The target is dTTP/UTP pyrophosphatase from Eubacteriales.

Target sequence: MLKLILASASPRRIELLNQIGLEFDIMPANICEDSEGFLEAGKYAMEMSRKKAVSVAERIRHEASRETVVLGADTVVGIDDQLLGKPSDPDDAKRMLKLLENRWHEVTTGITLVRAGDMEAITESEVTRVKVSPFPEGFLERYLASKEPFGKAGSYAIQGLGSLMVERIEGCYFNVMGLPLFRLSRMLDRLGHKVLSWN

Starting nanobody, numbered sequentially along the chain: QVQLVESGGGMVQPGGSLRLSCAASGFSFRRHIMSWVRRAPGKGPEWVSDIWANGDNTWYADSVKGRFTISRDNAKNTLYLQMNSLKPEDTALYYCARPIYGPGGQDPHWGQGTQVTVSS

Structure prediction before any mutation:
Amino acid sequence: MLKLILASASPRRIELLNQIGLEFDIMPANICEDSEGFLEAGKYAMEMSRKKAVSVAERIRHEASRETVVLGADTVVGIDDQLLGKPSDPDDAKRMLKLLENRWHEVTTGITLVRAGDMEAITESEVTRVKVSPFPEGFLERYLASKEPFGKAGSYAIQGLGSLMVERIEGCYFNVMGLPLFRLSRMLDRLGHKVLSWN
Amino acid sequence: QVQLVESGGGMVQPGGSLRLSCAASGFSFRRHIMSWVRRAPGKGPEWVSDIWANGDNTWYADSVKGRFTISRDNAKNTLYLQMNSLKPEDTALYYCARPIYGPGGQDPHWGQGTQVTVSS
């Protein structure tokens, strides 16, 4: 039935796919990220998700059944017309968290599905607004000491200890984790794979 | 972190057989598509075989098709390559690989390799 390949090594995306009972294979994508200028978060995330999914689909299409679907995704955190990636060091993580403190920011995920049989691609984006609370005294230092910020866009993880600073969200929680599960299910349905019938 | 450790290489005469093993750790081996790659003396890397996560979908380079069999044991996090009817042309350093693919170039995680030498 559905044969899904995840073009990502993200532990959070693996967890989310496991959560909804999808069977999938993993072949991570390696994307060259040129510094060609900053694009709108939605366009950037969609373009990166498309590059990941298409490149993996092209690699495996001669091995794959015609029903094989490759999933690519890319998640960015945006505030003040800048995109926040993963912190380069502890001071960078502190800078990002201070920038987010007591403010709304946007988390945007681009999602691409490519059907290997005909290389048909659909690409969409999901945006979620996230409110970070003011930090209690000592919170920032303790959060940095946990090491959770490192390796995370925007220097936090909503499903982890970072939940303690997220006051509210408007949108999809799973999008903030890195994969908007509801939108994904609709995209799979457009490719003929009905929700909860994908095995 | 990601570790791949190949073993089972050695010297064998033409027509002989060897079985390579690759112990994997530090990632979800059972879900990953895995590959064997080889590098002959003075040559660049050559893709040998792919195996998909459940083991049912396998693919081979034309040069080894019919002679080599890729397999995996997901309970033991181990990848295998059974090599039969070996030829001198199969002499190479063999690597177990977790392929990473995309326009940024191919930069797979792979081990130190295991040497296979086919000679009289």

All structures here, and the effect of every swap, are computed predictions rather than measurements.

The N57K candidate is predicted to engage the target less strongly than the starting design, which remains the running best. In CDR2, N57 hydrogen bonds to the backbone of target E63. The longer lysine may be unable to keep that bond, though the candidate has no reliable modelled position to check.

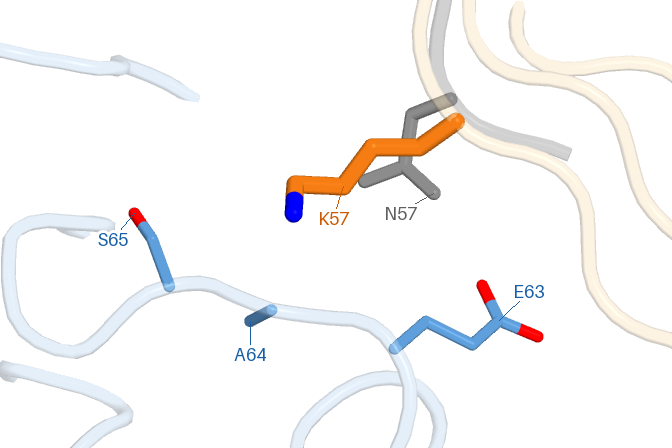
N57K, with the old side chain gray, the new one orange, and target E63, A64 and S65 blue. Only one of the repeated predictions is pictured each time, with dashes for its possible hydrogen bonds; the discussion ignores those that don't recur across predictions.

Should I33F/Y101F be made, recognition of the target is expected to deteriorate. Binder I33 rests against target D25 and M27, and binder Y101 against target S55 and R59. The new arrangement is uncertain, and either added bulk at 33 or the missing hydroxyl at 101 could be responsible.

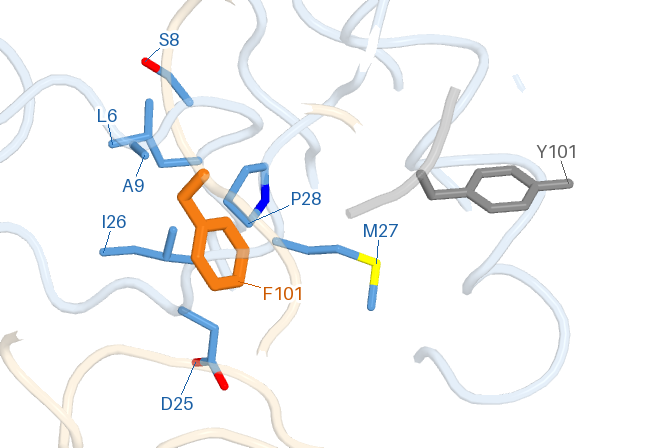
Y101F overlaid on the earlier pose, with target residues including A9, I26, M27 and P28.

Compared with the running best, the binder carrying H32R/G102S shows a loss of predicted affinity. Its original H32 lies against target I26 and P28, while G102 only grazes target N30 and S55. Both replacements need more room, but without a dependable complex, crowding remains a guess.

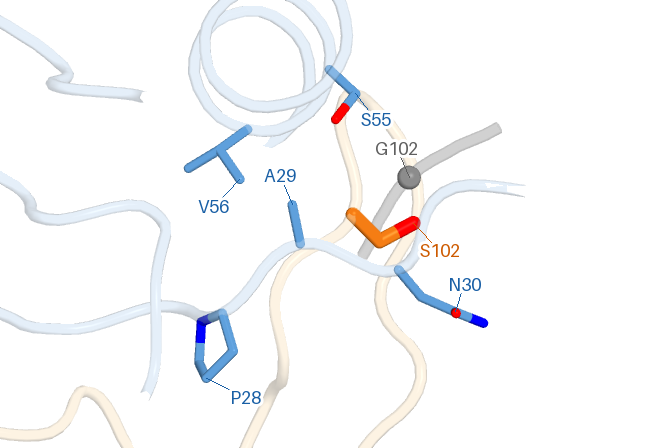
G102S overlaid on the earlier pose, near target P28, A29, N30, S55 and V56.

The model suggests that R31K/A53K leaves affinity lower than before, with no clear docking. Binder R31 forms a salt bridge with target E23 and hydrogen bonds to target N18 and the F24 backbone. Lysine keeps the charge but lacks arginine's branched array of donors, and a second lysine may fit poorly where binder A53 meets target D25.

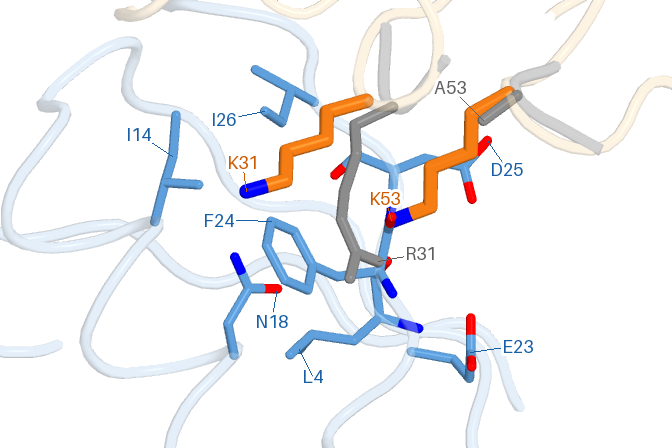
R31K/A53K overlaid on the earlier pose, with target residues including N18, E23, F24 and D25.

The A53V candidate engages the target less strongly than the running best in the prediction. Binder A53 touches target D25 and hydrogen bonds to it through the backbone. Valine's placement is unresolved, but so close an approach plausibly leaves little space for a branched side chain.

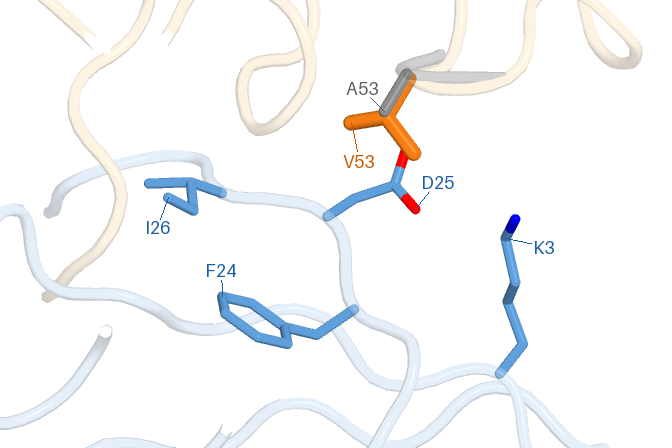
A53V overlaid on the earlier pose, beside target K3, F24, D25 and I26.

With R31K/Y101R, recognition is expected to weaken. The swaps alter the donor that reaches target N18 and E23, and replace the ring beside target R59 with a positive charge. Repulsion is plausible, but the pose is unreliable and the two effects cannot be separated.

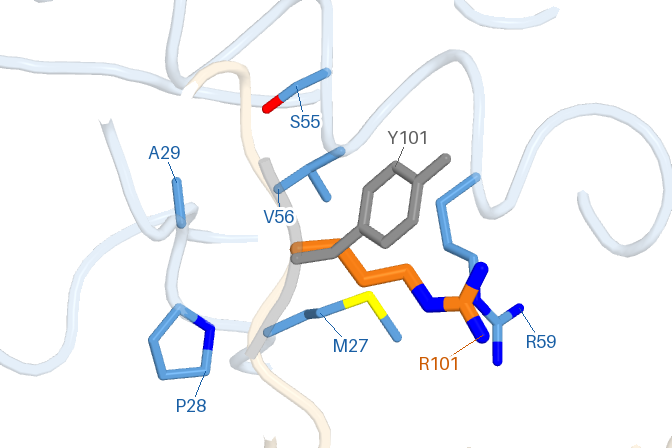
Y101R overlaid on the earlier pose, with target residues including P28, S55, V56 and R59.

Relative to the running best, the D50Q binder loses modelled affinity. Binder D50 forms a salt bridge with target R59 while sitting near the like charge of target E63. Neutral glutamine, which yields no settled pose, would remove both attraction and repulsion, so the salt bridge seems to matter more.

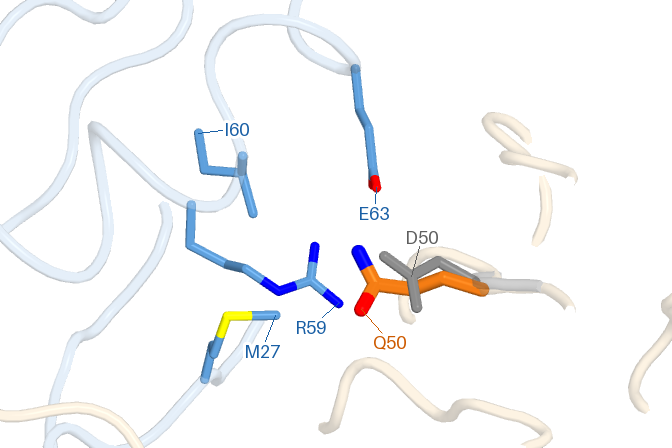
D50Q overlaid on the earlier pose, near target M27, R59, I60 and E63.

The model suggests that H32L lowers affinity. The ring of binder H32 contacts target I26 and P28, a nonpolar patch that might seem to suit leucine. The candidate cannot be placed with confidence, and histidine's flat shape or polarity may be what is missed.

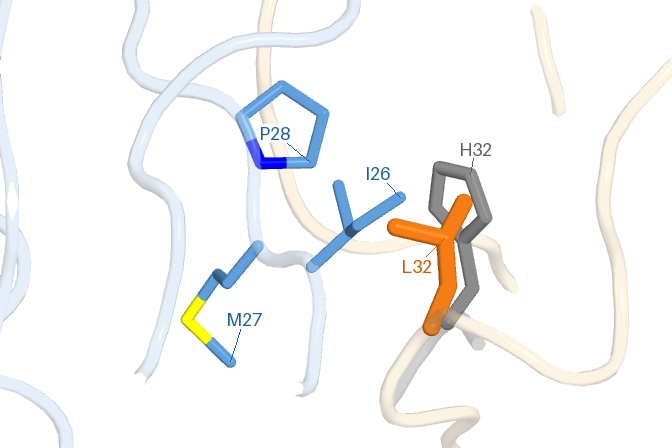
H32L overlaid on the earlier pose, against target I26, M27 and P28.

The D107L candidate is predicted to engage the target more strongly than the running best, and takes its place. Both aspartate and leucine at this CDR3 position merely brush target N30. Elsewhere, binder W52 gains contact with target D25, and binder G104 loses a backbone hydrogen bond to target N30. These contacts do not explain the gain, which may come from how the loop sits without the charge.

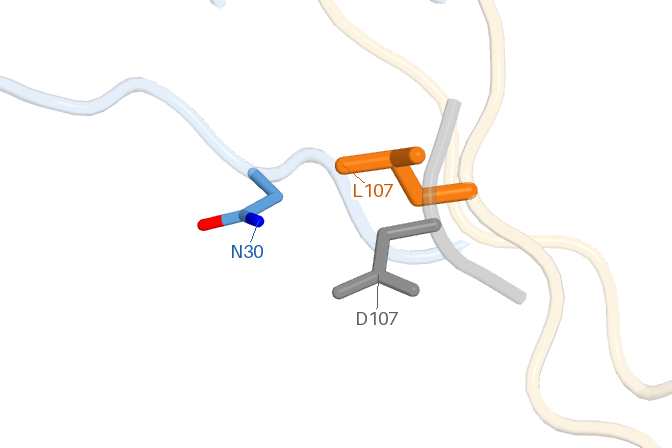
D107L beside target N30.

Should P99G/G104K be added, predicted recognition improves greatly, and both swaps carry forward. Binder P99 presses on target M27, whereas glycine hardly reaches it, and position 104 holds no steady target contact before or after. The neighbours adjust: binder I100 trades packing against target P28 for a backbone hydrogen bond to it and now touches M27, while binder I33 reaches target I5. Binder R31 loses its bond to the target F24 backbone, and binder W52 its contact with target D25. Removing proline may free CDR3 to pair with the target backbone, although neither swap is tested alone.

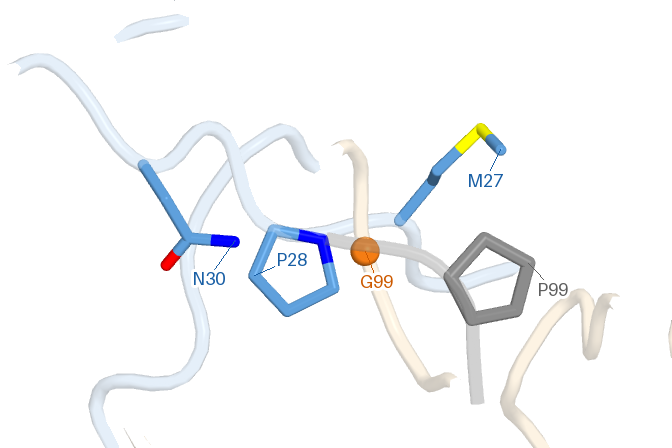
P99G with target M27, P28 and N30.

In comparison to the running best, the binder carrying R31E/S35K shows a large loss of computed affinity. The first swap reverses the charge of a side chain that hydrogen bonds to target N18, near acidic E23. The second puts a long cation where serine just skims target M27 and R59. Either could cause repulsion, but no trustworthy pose emerges.

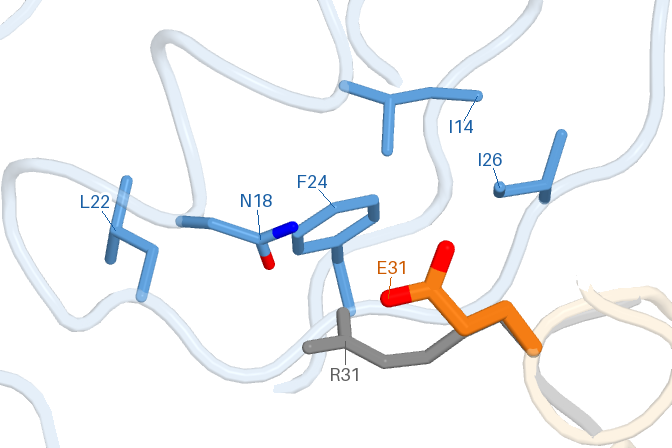
R31E overlaid on the earlier pose, near target I14, N18, L22, F24 and I26.

The model suggests that G102A/P108A leaves affinity far higher than before, making this candidate the running best. Where binder G102 scarcely meets target N30, A102 forms backbone hydrogen bonds with both N30 and C32. Binder A108 gives up proline's contact with target N30. Along CDR3, I100 adds a backbone bond to target N30 while leaving M27 and R59, Y101 settles against target N30, and the P103 backbone bonds to target S55. Alanine may steady an extended loop at 102, or losing proline at 108 may let the loop realign, so the credit belongs to the pair.

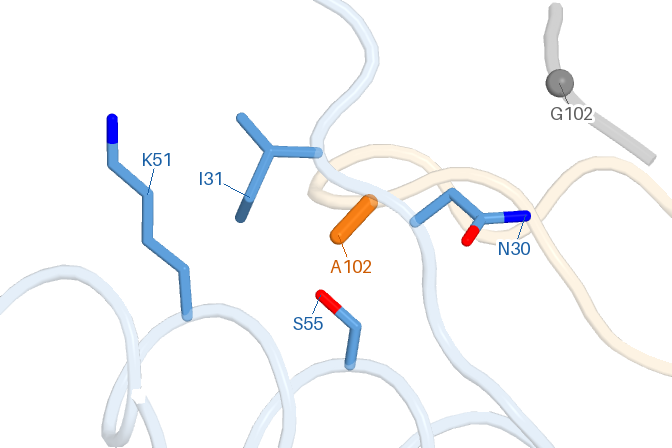
G102A, with the old binder overlaid on the new pose, near target N30, I31, K51 and S55.

The R31K candidate is predicted to engage the target far less strongly than the running best. Lysine keeps arginine's backbone bond and packing with target I26, but loses the hydrogen bond to N18 and the contact with F24, and the binder shifts. Seen here on its own, the swap suggests that positive charge is not enough and that arginine's reach and flat guanidinium group matter.

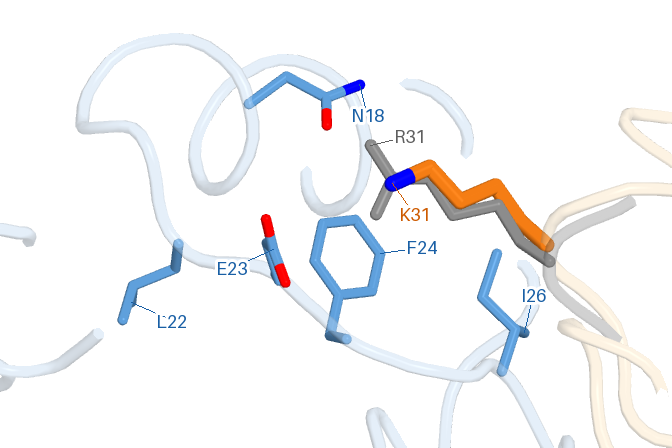
R31K with target N18, L22, E23, F24 and I26.

If W52K/P103R is made, recognition is expected to deteriorate sharply. Binder W52 spreads across target K3, I5, E63 and A64 and hydrogen bonds to E63, while the backbone of binder P103 bonds to target S55. Lysine probably cannot cover the same surface as an indole, and losing proline could reshape CDR3. The uncertain structure does not distinguish these causes.

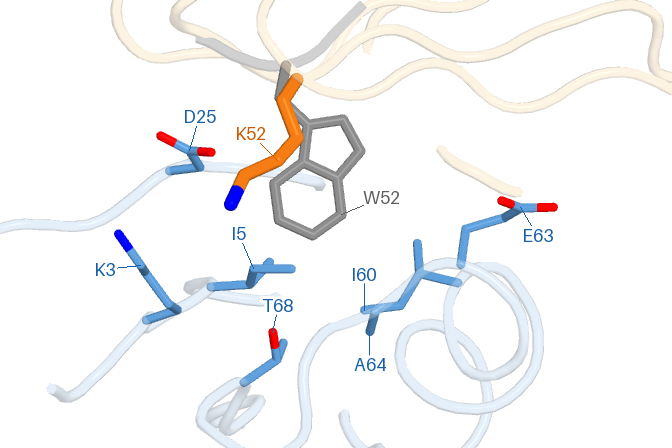
W52K among target residues including K3, I5, E63 and A64.

Against the running best, the I33T binder shows a steep drop in predicted affinity and no well-defined pose. Binder I33 nestles against target I5, D25 and M27 while pairing its backbone with I26. Threonine keeps the branching but is smaller and polar, so it likely fills this largely nonpolar spot poorly.

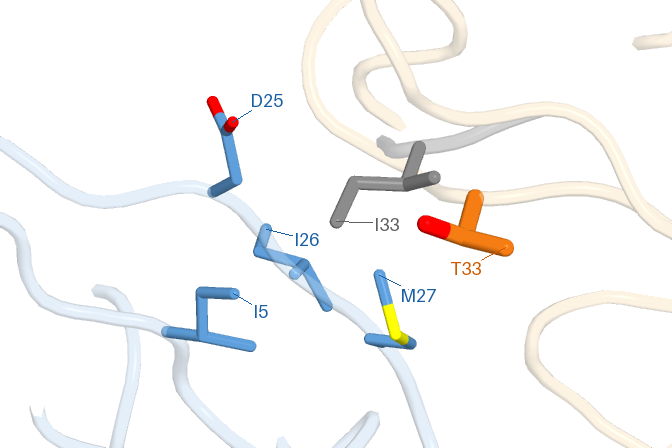
I33T with target I5, D25, I26 and M27.

The model suggests that D50P leaves affinity far lower than before. Like glutamine earlier, proline cannot form the salt bridge with target R59. It may also distort the binder's strand, though the complex is too uncertain to show this.

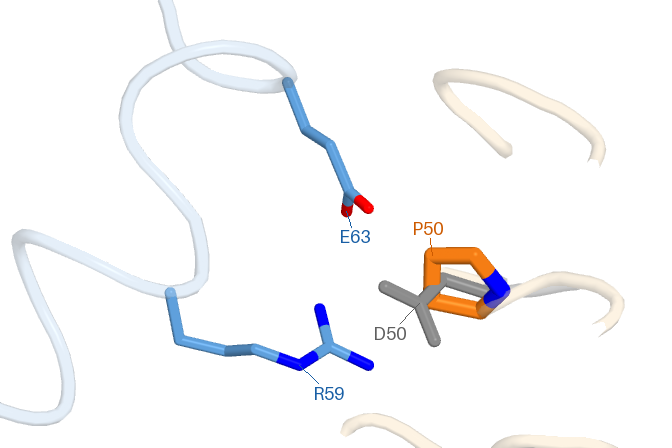
D50P overlaid on the earlier pose, beside target R59 and E63.

The best design overall carries P99G/G102A/G104K/D107L/P108A, all in CDR3. Its interface is confidently modelled, and it is predicted to bind far better than the start.

Final sequence: QVQLVESGGGMVQPGGSLRLSCAASGFSFRRHIMSWVRRAPGKGPEWVSDIWANGDNTWYADSVKGRFTISRDNAKNTLYLQMNSLKPEDTALYYCARGIYAPKGQLAHWGQGTQVTVSS

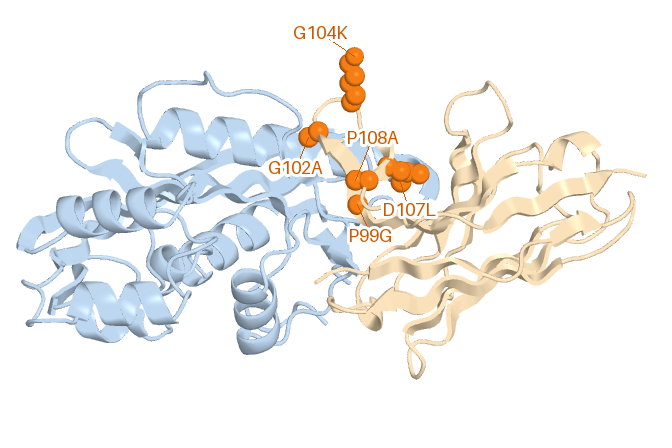
The final complex, with the target pale blue, the binder pale orange and side chains that differ from the start as orange spheres.

The predictions favor a binder that pairs its backbone with the target stretch from I26 to C32. Binder R31 and I33 bond to target I26, binder I100 to target P28 and N30, and binder A102 to target N30 and C32. The preferred CDR3 has L107, G99 together with K104, and A102 together with A108, and its advantage appears to come from loop shape more than from new side-chain contacts.

In CDR1, the predictions favor arginine at 31 for target N18 and F24, histidine at 32 against target I26 and P28, and a medium-sized aliphatic residue at 33 against target I5 and M27. In CDR2, they favor an acid at 50 for target R59, a small residue at 53 beside target D25, asparagine at 57 for the target E63 backbone, and probably a broad aromatic at 52. Single swaps argue against lysine at binder 31 or 57, leucine at 32, threonine at 33, valine at 53 and loss of the charge at 50. The other unfavorable swaps, including new positive charges at binder 32, 35, 52, 53, 101 and 103, appear only in pairs and warrant more tentative caution.